# Nanobody design review: the DUF4238 domain-containing protein

The target is the DUF4238 domain-containing protein of *Bradyrhizobium niftali*.

Target sequence: MWLDNVGSATWLAKMLMEMRWAILISEEPVFITTDNPVITVHPSLEFKGIKNPETSLMFPISPTRLLHIDNRMTEPDGQYYPLKTNPGAMNGLLWRYAINAMYSSRHPDYVCDEICADADAQGFTSTGAEGGTRQVKEL

Starting nanobody sequence: DVQLQESGGGLVQAGGSLRLSCAASGSISSFFELGWWRQAPGKEREFVARIDFVSFTELADSVKGRFTISIDSAENTLALQMNRLKPEDTAVYYCFARNRREYWGQGTQVTVSS

This is the structural model for those sequences.
């Protein structure tokens, strides 16, 4: 299907091959996926171009492994890195860009609690309400 | 608003070690970036280290191999382990957190004597 646009796919593939590839590993099966699993991320929450220094792509490839592609060109390519942070921020971004469905190997309430966990921090609390309704499917 | 509070600064002889900690009033794991910056008298604030929400780290060239940044999620703290300290590391060290907004701690003084 997407191969019907070979010129665009070839250009994107070449661009991604010039970027740094890393794999995040979790001991626990914490990464969700969705029906739109390859996302771009920038701290502004807007797309700022694939070559922007703070733009990355995230692609959950299993519940314990996530492919991270970025522009950290001084870092080694193809390395594995342990996840040392709460997965909620990452899973929240993955879910934000889902079209119709989210998939989790853990119970969806556990995932939602991690994403929606309240902190007594005024700038980044859940006081602005959680996201919209989407289908949630346990794997 | 998020509040950040540093601790662990002080006076140490060259070659010594210090461990800085930064406590946050909210979940420290919810930020896109956490880090340490420093400012010596008469100089601009300069980058020292960061760790992002996907656990990738970056250190300034001047501290690579000597400093380590880490997160303790259970204690809700950001840490900077500083080893083999040099007099040029003398500065006020600031905890930094960022999502769409930037948040700074009050700073902790680190003084390295020769």
């Amino acid at each position: 299907m997407w191969l019907d646009n070979v010129g665009s796919a070839t250009w994107l593939a070449k661009m991604l091959m010039e970027m740094r590839w890393a794999i995040l590993i979790s001991e626990e099966p914490v990464f969700i996926t969705t029906d739109n699993p390859v996302i771009t991320v920038h701290p502004s929450l807007e797309f700022k171009g694939i070559k922007n220094p703070e733009t990355s792509l995230m692609f959950p490839i299993s519940p314990t492994r996530l492919l991270h592609i970025d522009n950290r060109m001084t870092e080694p390519d193809g390395q594995y890195y342990p996840l040392k942070t709460n997965p909620g921020a990452m899973n929240g971004l993955l879910w934000r860009y889902a079209i119709n469905a989210m998939y989790s190997s853990r119970h969806p309430d556990y995932v939602c609690d991690e994403i929606c966990a309240d902190a007594d921090a005024q700038g980044f609390t859940s006081t602005g309400a959680e996201g919209g309704t989407r289908q949630v499917k346990e794997l | 608003d998020v509040q950040l509070q540093e601790s662990g600064g002080g006076l140490v002889q060259a070659g010594g070690s210090l461990r800085l900690s930064c406590a946050a009033s909210g979940s420290i794991s919810s930020f896109f970036e956490l880090g340490w910056w420093r400012q010596a008298p008469g100089k601009e604030r300069e980058f020292v280290a960061r760790i992002d929400f996907v656990s990738f780290t970056e250190l300034a060239d001047s501290v690579k191999g000597r400093f380590t940044i880490s997160i303790d999620s259970a204690e809700n703290t950001l840490a900077l382990q500083m080893n083999r300290l040099k007099p040029e590391d003398t500065a006020v060290y600031y905890c930094f957190a960022r999502n769409r907004r930037e948040y700074w701690g009050q700073g902790t003084q680190v003084t390295v004597s020769s």

All structures and binding outcomes here are computed predictions rather than measurements.

## Step 1: Leu34 to Val

Replacing the binder's Leu34 with Val in CDR1 is computed to be favorable. Neither side chain makes lasting contact with the target, but the binder shifts and its Thr57 loses a backbone hydrogen bond to target Arg72. The contacts do not explain the gain. This variant becomes the working design.

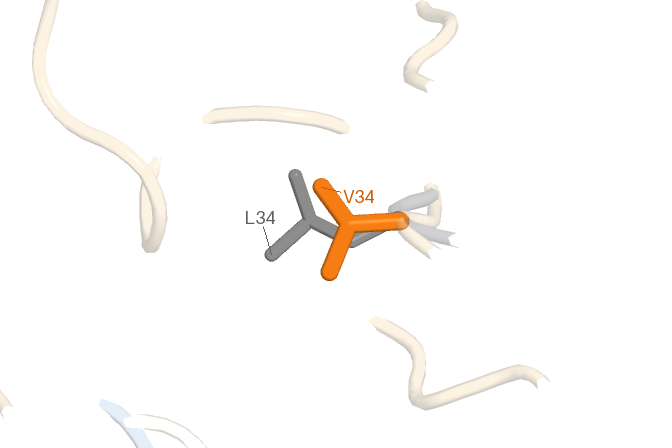
Leu34 to Val, with the old side chain gray and the new orange; target residues, blue in close-ups, are too distant to appear. These views use one predicted model apiece and draw its polar contacts as dashes; the discussion ignores those that don't recur across predictions.

## Step 2: Phe53 to Lys and Val54 to Ile

Together, these CDR2 replacements are computed to be strongly unfavorable. Phe53 lies against target Ala89, Met90 and Leu93, and Val54 against target Leu24, His68 and Met90. The variant cannot be placed reliably. Burying a charge in this hydrophobic patch is plausibly costly, though Ile may contribute.

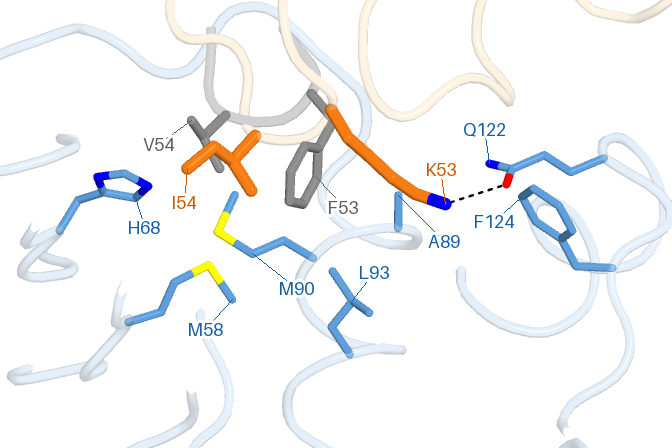
Phe53 to Lys and Val54 to Ile, with target His68, Ala89, Met90 and Leu93.

## Step 3: Phe53 to Leu and Arg100 to His

This pair is computed to be unfavorable. Leu offers target Met90 and Leu93 less surface than Phe, while His replaces a long CDR3 side chain at target Leu45. With the binding geometry uncertain, either could be responsible.

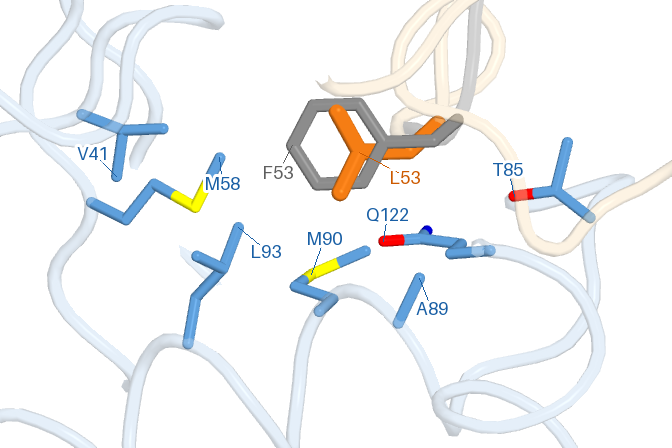
Phe53 to Leu, with target Thr85, Ala89, Met90 and Leu93.

## Step 4: Arg100 to Trp

On its own, Arg100 to Trp is computed to be strongly unfavorable. Arg rests against target Leu45, whereas Trp leaves no dependable complex. The site may suit a flexible, polar chain better than a bulky ring.

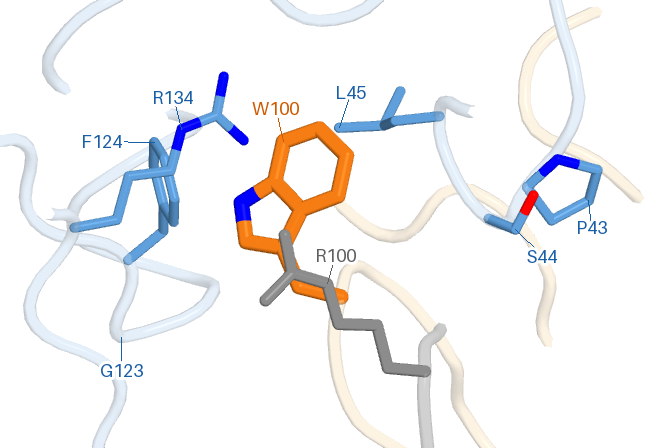
Arg100 to Trp, with target Pro43, Ser44 and Leu45.

## Step 5: Arg98 to Lys

Arg98 to Lys in CDR3 is computed to be about neutral. Lys preserves the salt bridge to target Glu54 and adds contact with target Pro43, so either cation appears to serve. The working design keeps Arg.

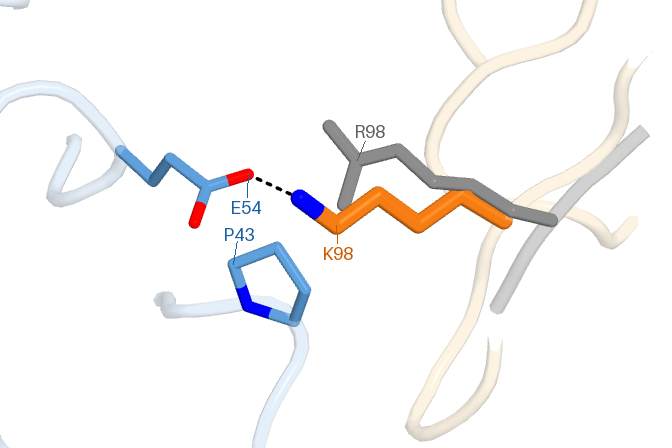
Arg98 to Lys, with target Pro43 and Glu54.

## Step 6: Phe53 to Tyr and Ser55 to Leu

The computed effect of this pair is strongly unfavorable. Binder Ser55 hydrogen-bonds to target Lys84 and Thr85. Leu removes its hydroxyl and adds bulk, while Tyr brings a hydroxyl to the hydrophobic patch. Either might explain why no clear binding mode emerges.

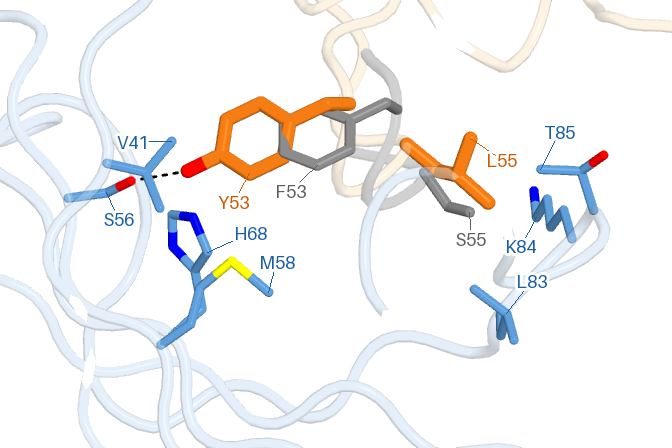
Phe53 to Tyr and Ser55 to Leu, with target Met58, His68, Lys84 and Thr85.

## Step 7: Ser30 to Glu and Phe32 to Gly

These CDR1 replacements are computed to be highly unfavorable. Ser30 touches target Asp118 and Phe32 touches target Pro43; the variant's contacts are uncertain. Glu may repel the aspartate, and Gly removes a ring and may loosen the loop.

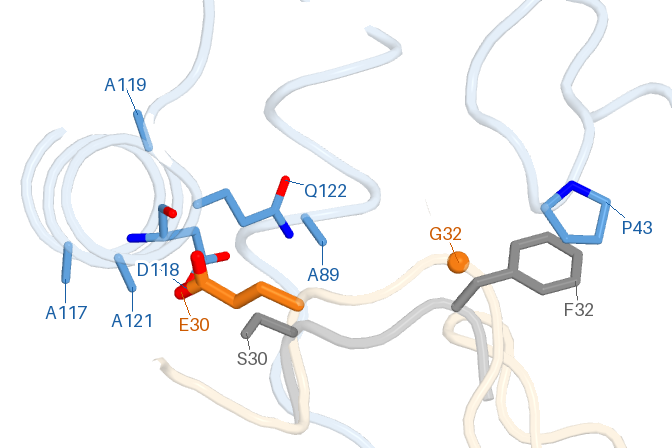
Ser30 to Glu and Phe32 to Gly, with target Pro43, Asp118 and Gln122.

## Step 8: Phe56 to Asn and Arg98 to Tyr

This combination is computed to be strongly unfavorable. In CDR2, Phe56 nestles among target Ala22, Leu24, His68, Arg72 and Tyr81. Small, polar Asn probably fills that pocket poorly, and Tyr cannot keep the salt bridge to target Glu54. No reliable placement results.

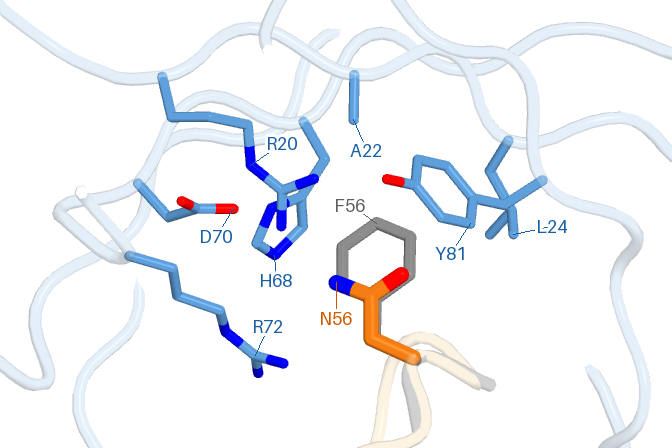
Phe56 to Asn, overlaid on the earlier design's pose, with target Leu24, His68 and Tyr81.

## Step 9: Ser55 to His and Arg100 to Glu

Made together, these replacements are computed to be very unfavorable. His may crowd the target loop from Leu83 to Thr85, where Ser fits, and Glu reverses the charge beside target Leu45. The modeled complex is too uncertain to test either idea.

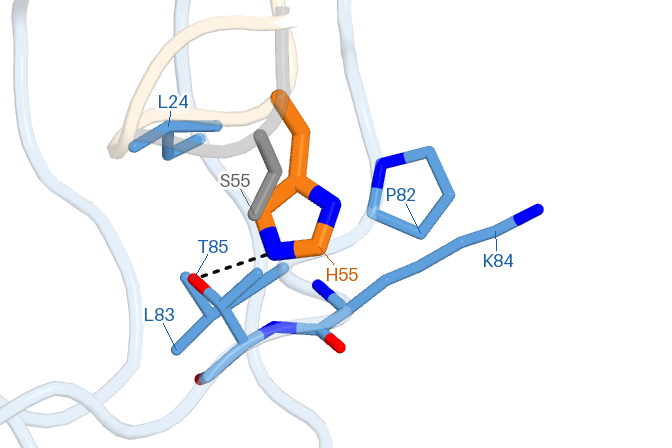
Ser55 to His, with target Leu83, Lys84 and Thr85.

## Step 10: Phe31 to Arg and Phe56 to Arg

Introducing both arginines is computed to be strongly unfavorable. Phe31 in CDR1 only grazes target Gln122, so the likelier cause is a charge in the pocket at target Leu24 and Tyr81. Neither replacement is isolated, however, and the variant's placement is unresolved.

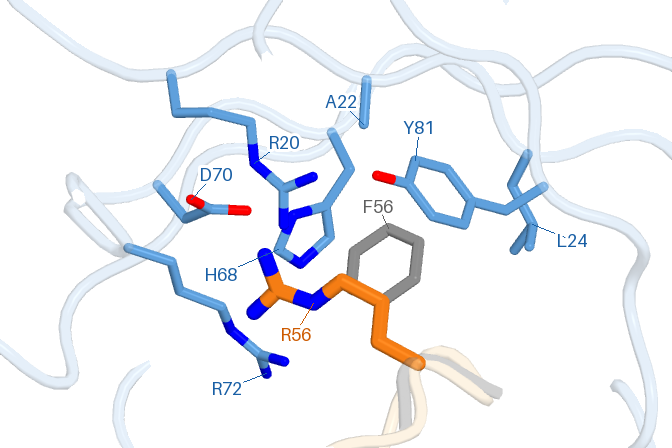
Phe56 to Arg, overlaid on the earlier design's pose, with target Arg20, Leu24, Arg72 and Tyr81.

## Step 11: Phe56 to Leu and Phe96 to Tyr

This pair is computed to be favorable. Leu56 retains contact with target Leu24, His68 and Tyr81, suggesting that the pocket needs hydrophobicity more than a ring. CDR3 position 96 has no persistent contact before or after. The binder shifts: its Ser30 and Phe32 reach target Phe124, its Phe53 meets target Val41, and its Val54 leaves target His68. The credit cannot be divided, and both replacements enter the working design.

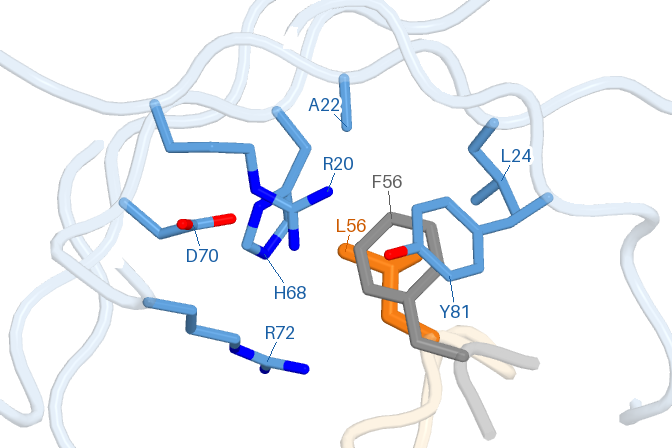
Phe56 to Leu, with target Leu24, His68 and Tyr81.

## Step 12: Asp52 to Asn

Asp52 to Asn in CDR2 is computed to be favorable. It trades a salt bridge with target Arg72 for a hydrogen bond to target His68. Binder Glu33 now pairs with that arginine, and binder Arg50 settles against it. A neutral amide may be easier to bury when another acid can balance the charge. Asn52 is carried forward.

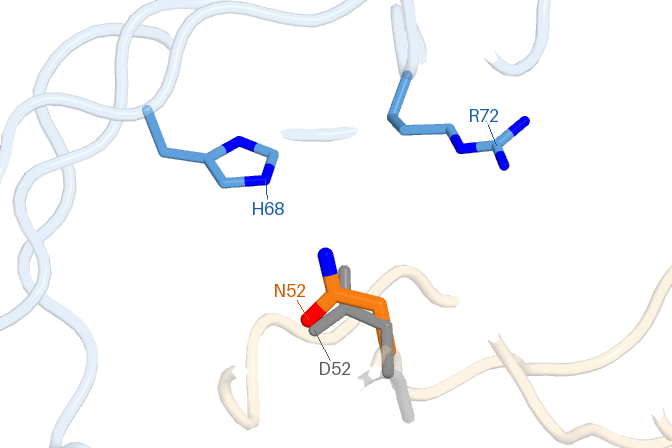
Asp52 to Asn, with target His68 and Arg72.

## Step 13: Glu58 to Asp and Arg98 to Gln

The pair is computed to be strongly unfavorable. Glu58 in CDR2 forms a salt bridge with target Arg72 and a hydrogen bond with target Thr74, which Asp may be too short to reach. Gln removes the charge facing target Glu54. The variant has no trustworthy binding geometry.

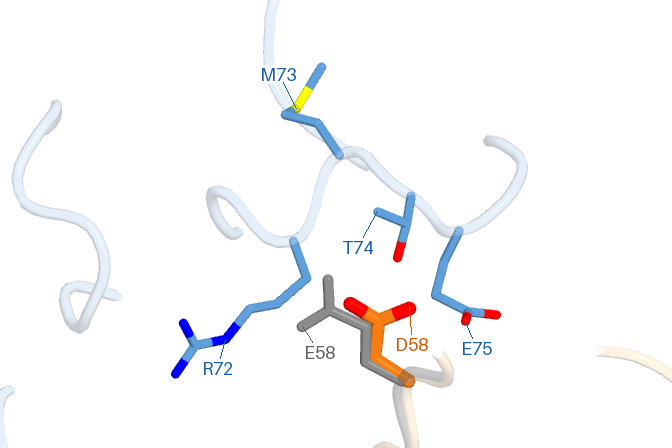
Glu58 to Asp, overlaid on the earlier design's pose, with target Arg72, Thr74 and Glu75.

## Step 14: Ser55 to Gly

Ser55 to Gly is computed to make little difference. Gly gives up the hydrogen bonds to the backbone of target Lys84 and Thr85 and merely brushes the latter, while binder Asn99 gains contact with target Phe124. Those bonds therefore seem dispensable. The working design retains Ser.

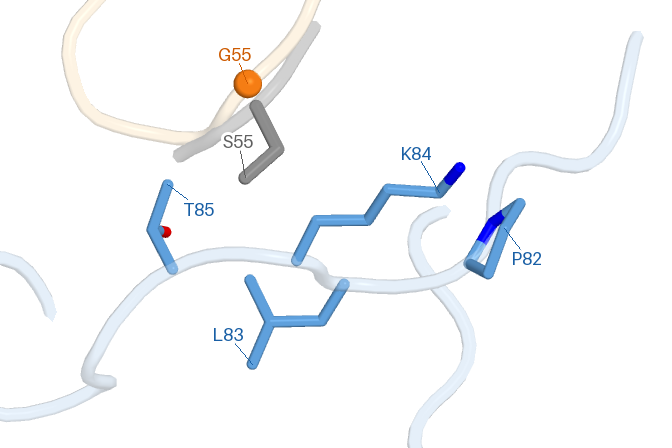
Ser55 to Gly, with target Leu83, Lys84 and Thr85.

## Step 15: Asn99 to Ile

In CDR3, Asn99 to Ile is computed to be strongly unfavorable. Asn only skims target Pro43 and Phe124, whereas Ile presses against target Leu45, Gln122 and Phe124. Binder Ser30 gains contact with target Asp118 and Gln122 but loses its backbone hydrogen bond to target Phe124. Binder Phe32 also leaves that residue, and binder Arg50 stops leaning on target Arg72. The added local contact seems to disrupt a better overall arrangement.

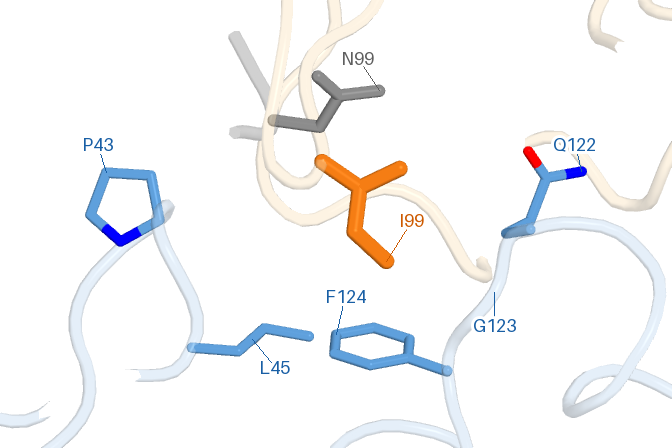
Asn99 to Ile, with target Leu45, Gln122 and Phe124.

## Step 16: Leu59 to Pro and Arg98 to His

Jointly, these replacements are computed to be favorable. Pro59 in CDR2 keeps the backbone hydrogen bond to target Thr74 but loses that to target Glu75. His98 stays against target Pro43 and meets target Glu54 through a hydrogen bond instead of a salt bridge. Binder Ser30 and Phe32 move from target Phe124 to target Gln122 and Leu45, respectively, and binder Arg50 bonds to the backbone of target Pro53. Pro may stiffen the backbone, or His may fit better; both join the working design.

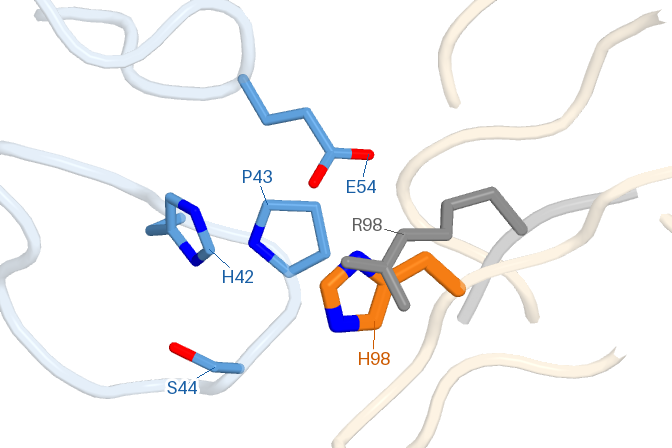
Arg98 to His, with target His42, Pro43 and Glu54.

## Step 17: Glu33 to Arg and Glu58 to Asp

This combination is computed to be highly unfavorable. Glu33 in CDR1 sits near the like charge of target Glu54 but pairs with target Arg72, so Arg may exchange one repulsion for another. Asp may also fall short of target Met73 and Thr74. The new contacts cannot be established.

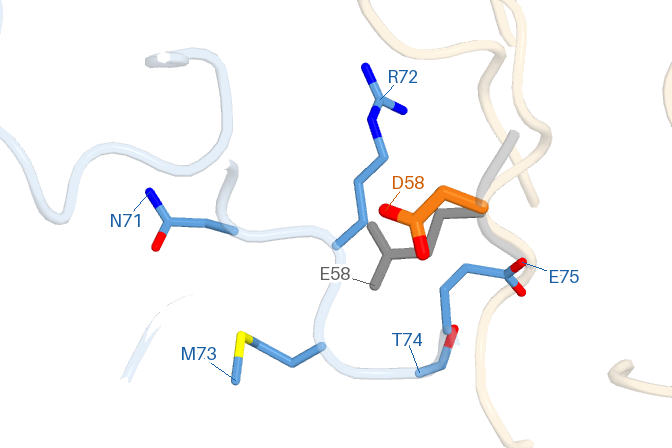
Glu58 to Asp, overlaid on the earlier design's pose, with target Arg72, Met73 and Thr74.

## Step 18: Glu33 to Tyr and Glu58 to Asp

These replacements are computed to be strongly unfavorable. Tyr33 touches target Pro43 and Glu54 but forfeits the salt bridge to target Arg72. Asp58 still touches that arginine but loses the hydrogen bonds to target Met73 and Thr74. Binder Arg50 and Asn52 also lose contacts with this loop. Every Asp58 variant fares poorly, which suggests that reach matters, although Asp is never tried alone.

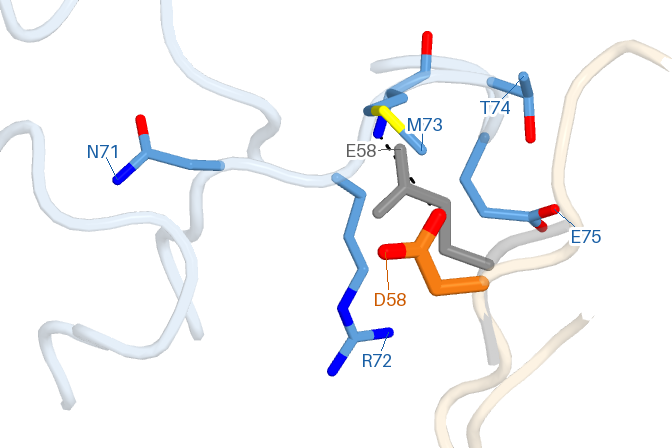
Glu58 to Asp, with target Arg72, Met73, Thr74 and Glu75.

## The resulting design

The best design comes from step 16 and is computed to be far more favorable than the start. It carries Val34, Asn52, Leu56, Pro59, Tyr96 and His98, and its interface is predicted with confidence.

Final sequence: DVQLQESGGGLVQAGGSLRLSCAASGSISSFFEVGWWRQAPGKEREFVARINFVSLTEPADSVKGRFTISIDSAENTLALQMNRLKPEDTAVYYCYAHNRREYWGQGTQVTVSS

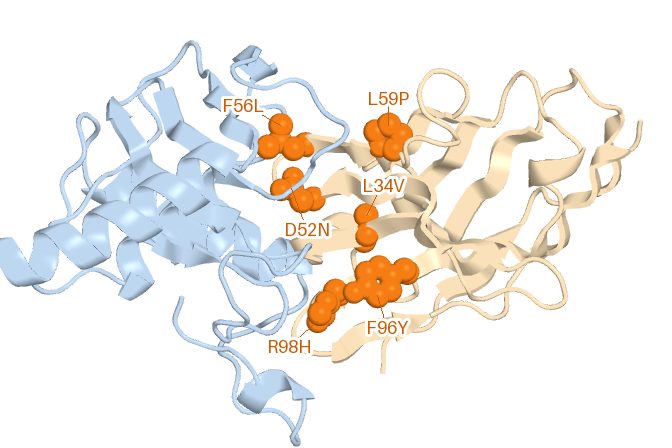
The final complex, with the target pale blue, the binder pale orange and side chains that differ from the start as orange spheres.

## What this target wants from a binder

The predictions favor a hydrophobic CDR2 core: Phe53 against target Met58, Ala89, Met90 and Leu93, Val54 against target Leu24 and Leu83, and Leu56 between target Leu24, His68 and Tyr81. Binder position 55 accepts a small residue, Ser or Gly.

Around that core they favor polar partners: neutral Asn52 for target His68, acidic Glu33 for target Arg72, and Glu58, the Pro59 backbone and framework Lys64 for the target loop around Thr74. In CDR3, Tyr96 and His98 hydrogen-bond to target Glu54, and Arg or Lys also serves at position 98. Binder Phe32 and Arg100 cover target Pro43 and Leu45.

The clearest things to avoid in the binder are Ile99 and Trp100, each computed to be strongly unfavorable alone. Paired replacements also argue, less directly, against charged or polar residues at 53 and 56, bulk at 55, and a shorter acid at 58.